The target is a universal stress protein from Paenibacillus. Its binding site centres on a C-terminal strand, flanked by helices and loops, including a largely hydrophobic N-terminal segment.

Target sequence: MLMLFRHILAAYDGSVQAKRALEKSVQMVDSCSGTKLTVIHAVNLYPLAAGDIMIAPTDAMSESALKRGEELLEEARLYTEGLCRVNTEMIHGSPSKVIIQQAAERGCDLIVVGSRGLGPIQGAMLGSVSRYVVQYAKVPVLVIK

Starting minibinder, 69 residues: SIEEAVERARQINEFLSDDGPIIYLAFPDELDEELKEIKEEFEKEAEKYEDVKIFSQEEFLKFLEELEQ

Modelled complex:
Amino acid sequence: MLMLFRHILAAYDGSVQAKRALEKSVQMVDSCSGTKLTVIHAVNLYPLAAGDIMIAPTDAMSESALKRGEELLEEARLYTEGLCRVNTEMIHGSPSKVIIQQAAERGCDLIVVGSRGLGPIQGAMLGSVSRYVVQYAKVPVLVIK
Amino acid sequence: SIEEAVERARQINEFLSDDGPIIYLAFPDELDEELKEIKEEFEKEAEKYEDVKIFSQEEFLKFLEELEQ
Repeated sequence: MLMLFRHILAAYDGSVQAKRALEKSVQMVDSCSGTKLTVIHAVNLYPLAAGDIMIAPTDAMSESALKRGEELLEEARLYTEGLCRVNTEMIHGSPSKVIIQQAAERGCDLIVVGSRGLGPIQGAMLGSVSRYVVQYAKVPVLVIK
Repeated sequence: SIEEAVERARQINEFLSDDGPIIYLAFPDELDEELKEIKEEFEKEAEKYEDVKIFSQEEFLKFLEELEQ
């Protein structure tokens, strides 16, 4: 009847911490009782432009990023196999802003992130994405190390 | 009711009972009454897990500043 959380948003970028976060999210979702899980991969496709001098093989870079994103979503699908109320989506944009915006638009009541992403920074406890998400989220944020 | 509190405690412990990674749970500074009660229950249950910390958003940001010193 009353669920602890009704709609969980999990951010996924394929990092070790993101895999742990996704596994934890799956653990929290009863497969068919009502809690919904949305898994998001954010892909940031910035074009390169240099005025009169063009060094911008952006189409190939964009296709590579989208292909990697599709691979990550397939990984997430496998982790979430068997859940009745799950969807996995790729969203264009900066990861930190995408996570905040998507949680609000979907009415999520919990955000789950890894403490760090694929861009490791020695000595820092949180990556820039997780720090931003905690700072600006309007719902609880679960950070997995 | 007592039954609801027991069931919520059970759900929270299932959430926390994992021999996996360290978990931080940060609650927004503005809480409605339901979230406030949930946060308090998380704080109570988290006491038995060394690898779990519960924060307000303000507390979490201060915690990070201290570690970056």

The binder's strand pairs with the target's through backbone hydrogen bonds to target Val141 and Val143. Binder helices 1 and 2 meet the N-terminal segment, while helix 3 lies across target Met125, Leu126, Arg131, Val134 and Gln135. All structures and outcomes here are computed predictions, not laboratory measurements. Each candidate makes changes to the baseline, the best binder so far, and is compared with it.

Q: What does Gln11Leu + Glu14Asn + Tyr24Ile + Pro28Glu do? In helix 1, Gln11 touches target Leu4 and Glu14 grazes target Lys24. The strand's Tyr24 meets target Met125, Val143 and Lys145, and the loop's Pro28 rests against target Lys138 through Pro140.

A: The modelled interface deteriorates sharply, and no reliable binding arrangement emerges. Lost packing along the strand and loop may contribute, but the four changes cannot be separated.

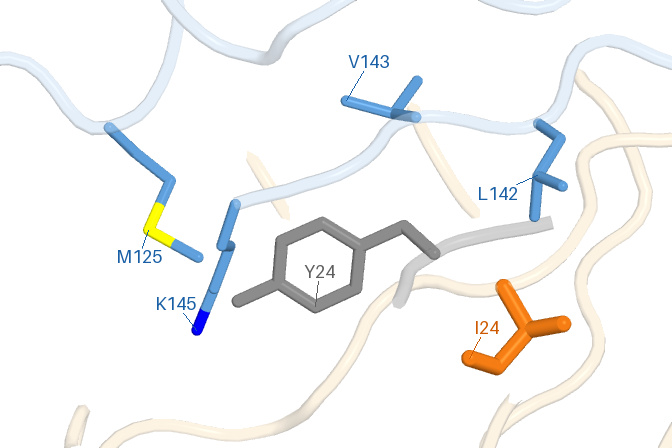
Tyr24Ile near target Met125, Val143 and Lys145, with the old side chain gray, the new one orange and target residues blue. Only one of the repeated predictions is pictured each time, with dashes for its possible hydrogen bonds; the text follows the consensus of the predictions, so the two can differ.

Q: How does Phe15Lys + Pro21Glu + Tyr24Phe + Leu25Phe fare? Phe15 in helix 1 contacts target Met28 and Leu142, and the loop's Pro21 meets target Arg20 and Ile144. Tyr24 pairs with target Val143, while neighbouring Leu25 covers target Leu142.

A: The predicted effect is strongly negative, leaving the binder's placement uncertain. Putting charges where Phe15 and Pro21 met hydrophobic surface is one plausible cause.

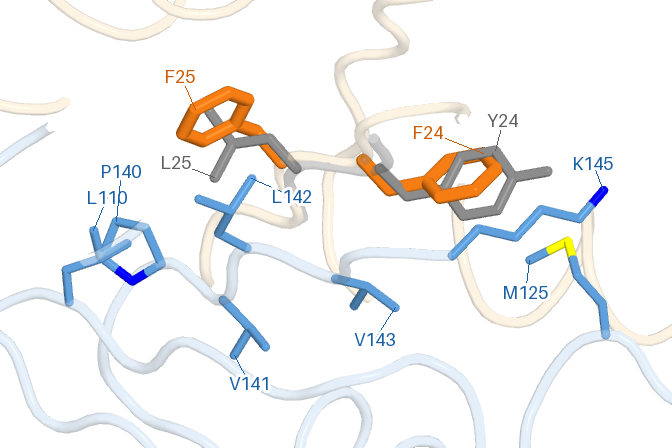
Tyr24Phe + Leu25Phe beside target Leu110, Met125, Leu142 and Val143.

Q: What about Glu4Asp + Leu16Lys? Glu4 in helix 1 only brushes target Leu2, as Leu16 in the next loop does target Lys24.

A: The modelled interaction gets much weaker. Neither new residue holds a contact, and the binder shifts: its Ile12 leaves target Leu4 for Glu23, and its Phe15 loses target Met28 and a hydrogen bond to target Lys24. Peripheral residues may therefore help position helix 1.

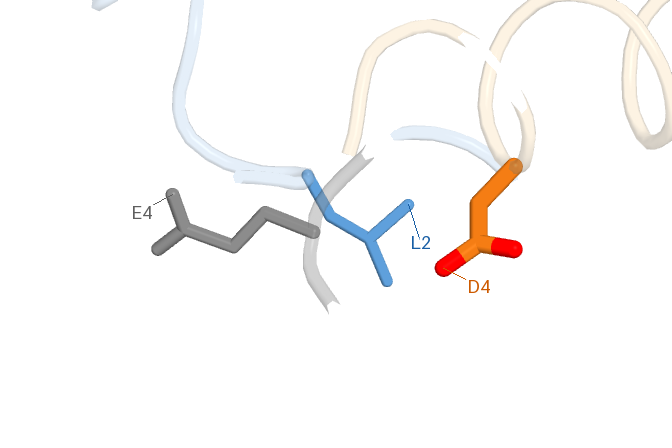
Glu4Asp near target Leu2, with the old binder overlaid on the new pose.

Q: What follows from Gln11Arg + Ile12Arg + Tyr24Phe + Leu61Lys? Gln11 and Ile12 lean on target Leu4, Tyr24 on target Met125, Val143 and Lys145, and helix 3's Leu61 on target Gln135.

A: A large deterioration appears in the modelled interface. The binder moves, none of the new charged residues finds a lasting partner, and its Phe15 loses contacts. Phe24 keeps the strand pairing but not target Lys145. Arginines probably make poor neighbours for the target's nonpolar Leu4.

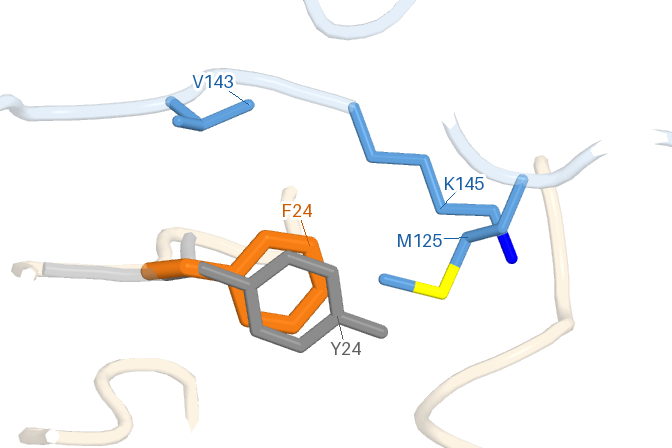
Tyr24Phe with target Met125, Val143 and Lys145.

Q: What happens with Ala26Val + Leu61Phe? The strand's Ala26 touches target Val134 and pairs with target Val141, while Leu61 meets target Gln135.

A: The modelled interaction gets stronger, and this candidate becomes the baseline. Val26 retains alanine's contacts, and Phe61 spans target Arg131, Val134 and Gln135. The larger hydrophobic side chains likely fill space around target Val134, though neither can be credited alone.

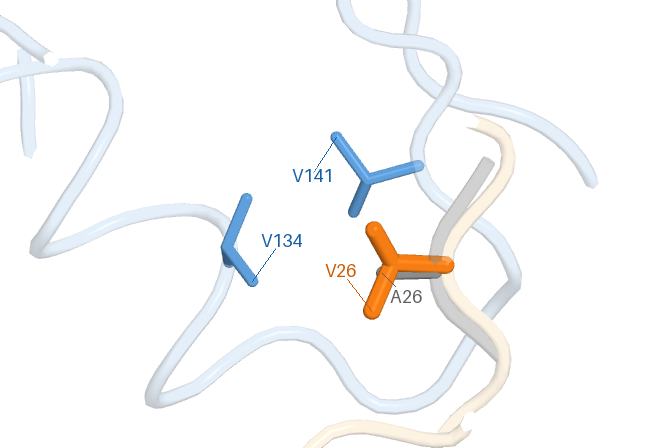
Ala26Val beside target Val134 and Val141.

Q: How does Arg8Lys + Ile38Leu + Glu41Leu + Asp51Asn compare? Arg8 in helix 1 and Ile38 in helix 2 just reach target Leu4. Glu41, also in helix 2, and the loop's Asp51 have no consistent target partner.

A: The modelled interface improves, so all four changes join the baseline. Lys8 lies against target Leu2 and Leu4, and Leu38 against target Phe5, although binder Phe15 gives up target Phe5, Leu110 and Leu142. Leu41 and Asn51 stay out of contact. A closer fit around the N-terminal segment, perhaps using lysine's hydrocarbon stem, could explain the gain.

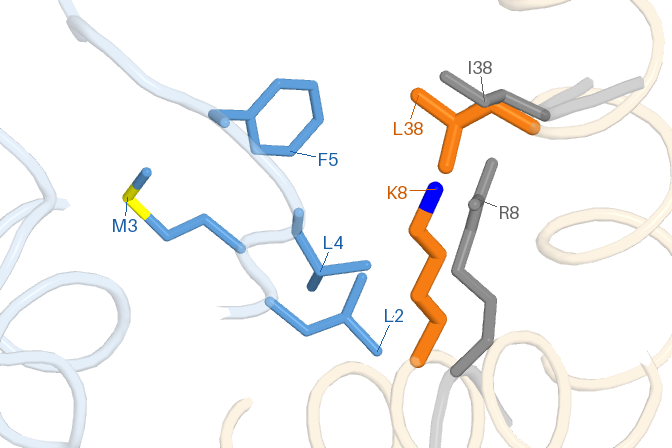
Arg8Lys + Ile38Leu alongside target Leu2, Met3, Leu4 and Phe5.

Q: What is the effect of Lys8Asp + Ile22Arg? Lys8 covers target Leu2 and Leu4. Ile22, just before the strand, touches target Lys145 and shares a backbone hydrogen bond with it.

A: The predicted effect is negative. Arg22 keeps isoleucine's contacts, while Asp8 hydrogen-bonds to the backbone of target Leu2 but loses target Leu4. Binder Glu4, Glu7 and Gln11 also lose contacts there. Aspartate may be too short for this patch, and arginine beside a target lysine may add repulsion.

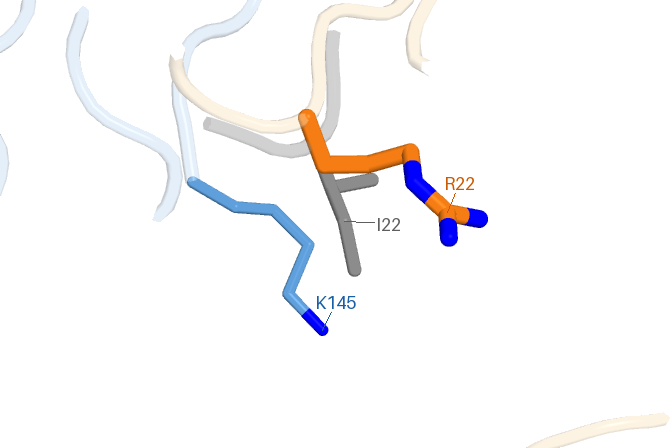
Ile22Arg next to target Lys145.

Q: Where does Leu25Phe + Gln57Asp lead? Leu25 sits on target Leu142, and Gln57 in helix 3 hydrogen-bonds to the backbone of target Val134, Gln135 and Ala137.

A: The modelled interaction is essentially unchanged, and the baseline stays. Phe25 additionally reaches target Phe5, Leu110 and Pro140, whereas Asp57 loses the hydrogen bonds. The gain and the loss may cancel.

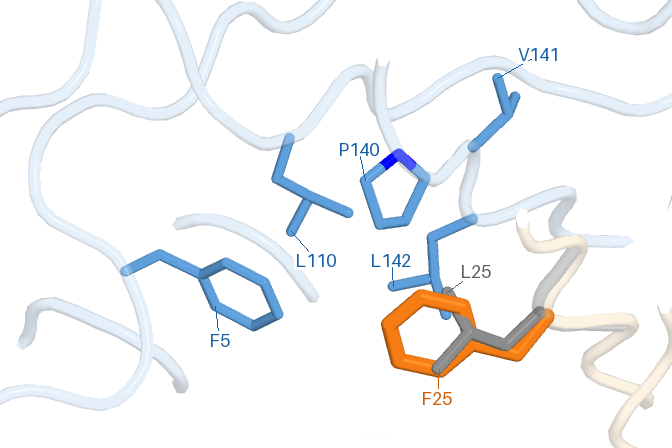
Leu25Phe among target Phe5, Leu110, Pro140 and Leu142.

Q: And Glu4Lys + Gln57Arg? In this baseline, Glu4 rests on target Leu2, while Gln57 bonds to the target backbone at Val134, Gln135 and Ala137.

A: The predicted effect is about neutral, and neither change is kept. Lys4 still meets target Leu2, and Arg57 bonds to the backbone of target Gln135 and Ala137. Arginine seems able to stand in for glutamine as a hydrogen-bond donor.

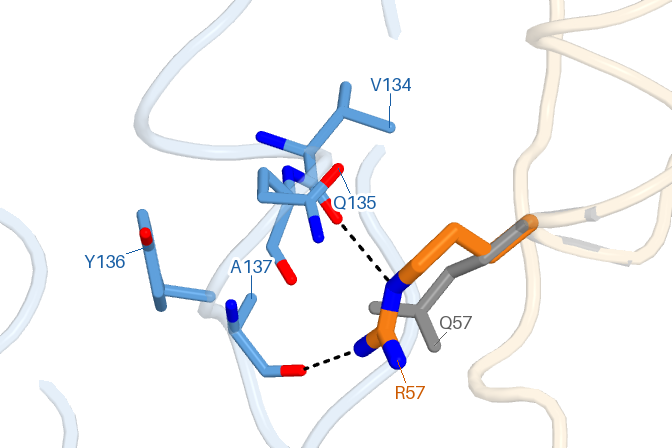
Gln57Arg near target Val134, Gln135 and Ala137.

Q: What comes of Ile22Thr + Leu38Phe? Ile22 lies along target Lys145, and Leu38 against target Phe5.

A: The modelled interaction gets weaker. Thr22 preserves the contacts and Phe38 adds target Leu4, but binder Lys8 loses that same leucine and binder Ile23 loses target Lys24. The bulkier ring may displace its neighbours, though the threonine could also matter.

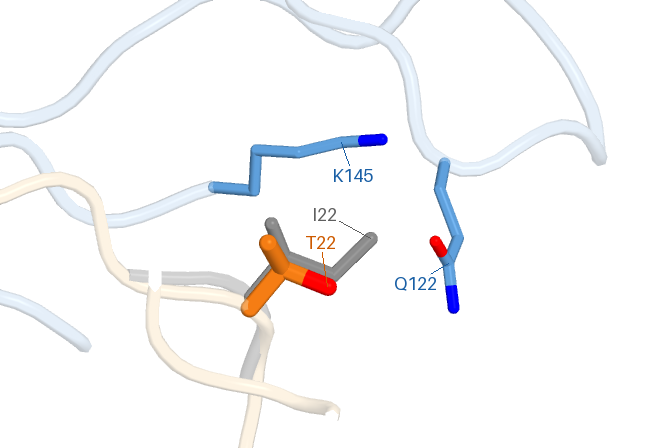
Ile22Thr with target Gln122 and Lys145.

Q: How does Glu4Asp + Leu25Arg turn out? Glu4 contacts target Leu2, and Leu25 contacts target Leu142.

A: The modelled interface deteriorates greatly. Both new residues keep those partners, and binder Glu7 parting from target Leu2 hardly explains so large a drop. A likelier cost is placing arginine's charge in the hydrophobic surroundings where phenylalanine was tolerated.

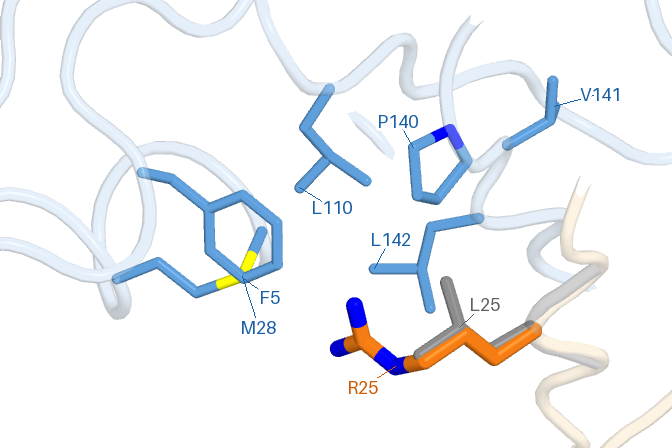
Leu25Arg amid target Phe5, Met28, Leu110 and Leu142.

Q: What does Lys8Gly + Phe60Ser bring? Lys8 meets target Leu2 and Leu4, while Phe60 in helix 3 bridges target Leu126 and Val134.

A: A much weaker modelled interaction results. Gly8 only skims target Leu2 and Ser60 target Val134, and binder Phe61 lets go of target Arg131 and Val134. Stripping packing from both flanks is the probable cause, and glycine may also loosen the helix.

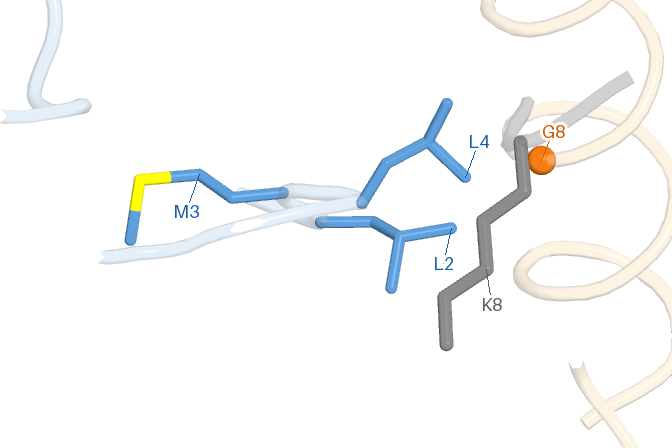
Lys8Gly beside target Leu2, Met3 and Leu4.

Q: What about Ile12Thr + Tyr24Arg + Pro28Val + Phe61Tyr? Ile12 touches target Leu4, Tyr24 pairs with target Val143, Pro28 meets target Lys138 through Pro140, and Phe61 covers target Arg131, Val134 and Gln135.

A: The predicted effect is severely negative. With no dependable placement of the binder, contacts cannot explain it, though making several packing positions more polar is a reasonable suspect.

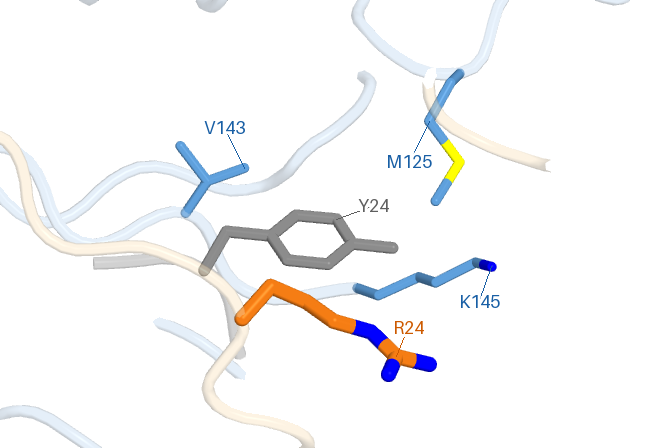
Tyr24Arg near target Met125, Val143 and Lys145.

Q: How does Pro21Leu + Glu34Gln + Leu35Ile + Gln57Trp perform? Pro21 contacts target Ile144. In helix 2, Glu34 grazes target Arg6 and Leu35 rests on target Pro140. Gln57 bonds to the target backbone as before.

A: The modelled interface deteriorates. Leu21 adds target Arg20 and Lys24, and Trp57 lies against target Val134 and Gln135, keeping those bonds but not the one to target Ala137. Gln34 and Ile35 hold no contact, and helix 1 loses some with target Leu2 and Leu4. These losses appear to outweigh the added packing.

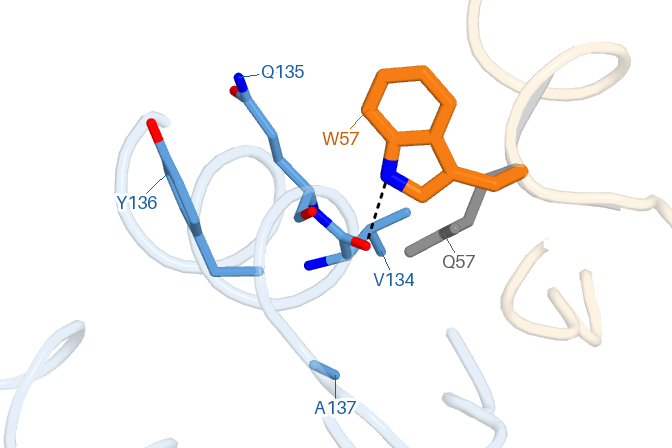
Gln57Trp alongside target Val134, Gln135 and Ala137.

Q: What happens with Glu14Pro + Glu34Lys + Leu64Tyr + Glu68Asn? Glu14 has no regular target partner, and Glu34 brushes target Arg6. In helix 3, Leu64 covers target Met125 and Leu126, and Glu68 forms a salt bridge with target Arg131.

A: The modelled interaction gets far weaker. Tyr64 retains leucine's partners and Pro14 reaches target Lys24 and Gln27, but the salt bridge disappears and Lys34 puts a like charge near target Arg6. Poorer electrostatics and a proline within helix 1 could both contribute.

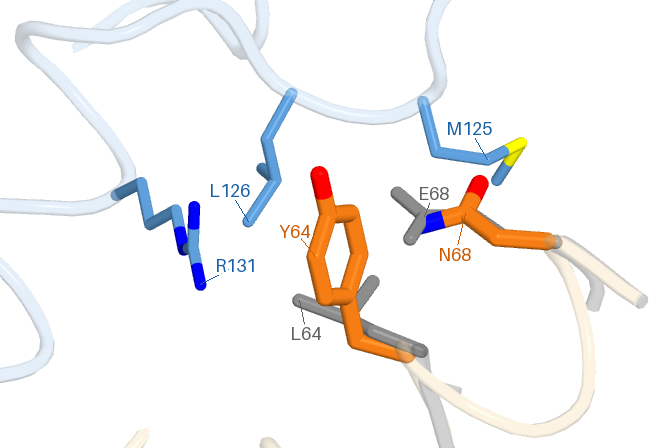
Leu64Tyr + Glu68Asn with target Met125, Leu126 and Arg131.

Q: What does Glu4Tyr + Phe61Tyr do? Glu4 touches target Leu2, and Phe61 spans target Arg131, Val134 and Gln135.

A: Here the predicted effect is negative. Tyr4 keeps its partner, while Tyr61 hydrogen-bonds to the backbone of target Gln135 but leaves target Arg131 and Val134. Satisfying the hydroxyl may pull the ring out of a better packing position.

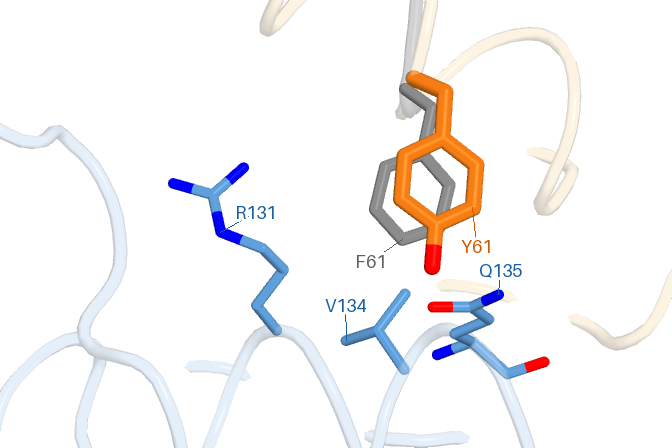
Phe61Tyr beside target Arg131, Val134 and Gln135.

Q: How does Lys8Leu + Ile12Val + Leu25Ala + Pro28Met fare? Lys8 meets target Leu2 and Leu4, Ile12 target Leu4, Leu25 target Leu142, and Pro28 the target loop from Lys138 to Pro140.

A: The modelled interaction weakens. Leu8, Val12 and Met28 on the binder keep their partners, but Ala25 scarcely reaches target Leu142, and binder Gln57 loses its bond to target Ala137. A gap left by alanine is a plausible reason, although that change is not isolated.

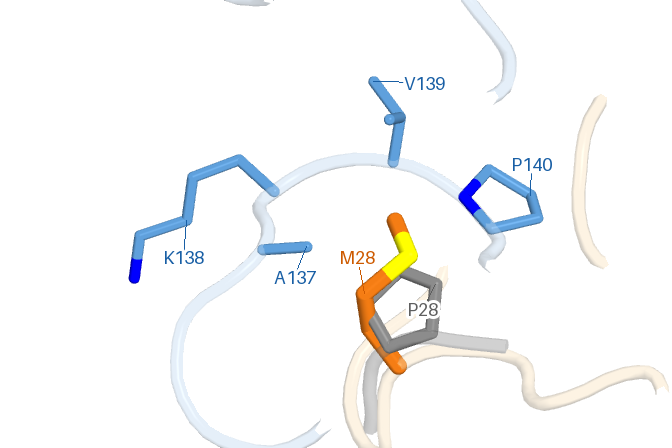
Pro28Met against target Lys138, Val139 and Pro140.

The best design overall carries Ala26Val + Leu61Phe together with Arg8Lys + Ile38Leu + Glu41Leu + Asp51Asn. Its interface is confidently modelled and greatly improved over the start.

Final sequence: SIEEAVEKARQINEFLSDDGPIIYLVFPDELDEELKELKELFEKEAEKYENVKIFSQEEFFKFLEELEQ

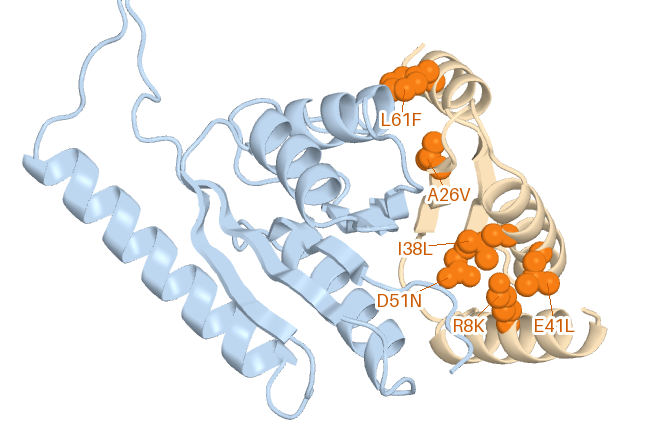
The whole final complex, with the target pale blue, the binder pale orange and side chains that differ from the start as orange spheres.

The predictions favor a binder anchored by backbone hydrogen bonds from its residues 22, 24 and 26 to target Lys145, Val143 and Val141, with a sizeable hydrophobic side chain at position 25 over target Leu142. On one flank, binder Lys8, Ile12, Phe15, Leu38 and Phe42 offer nonpolar surface to target Leu2, Leu4 and Phe5. On the other, binder Val26, Phe60 and Phe61 surround target Val134, and binder Leu64 covers target Met125 and Leu126. Pro28 and Leu35 against target Pro140, a hydrogen-bond donor at position 57 and an acid at position 68 facing target Arg131 complete the interface.

Because the changes come in groups, lessons about single positions remain inferences. The predictions argue against charges at binder positions 12, 15 and 25, small side chains at 8, 25 and 60, and polar groups at 61. They also disfavor gaining a new contact at the expense of established packing.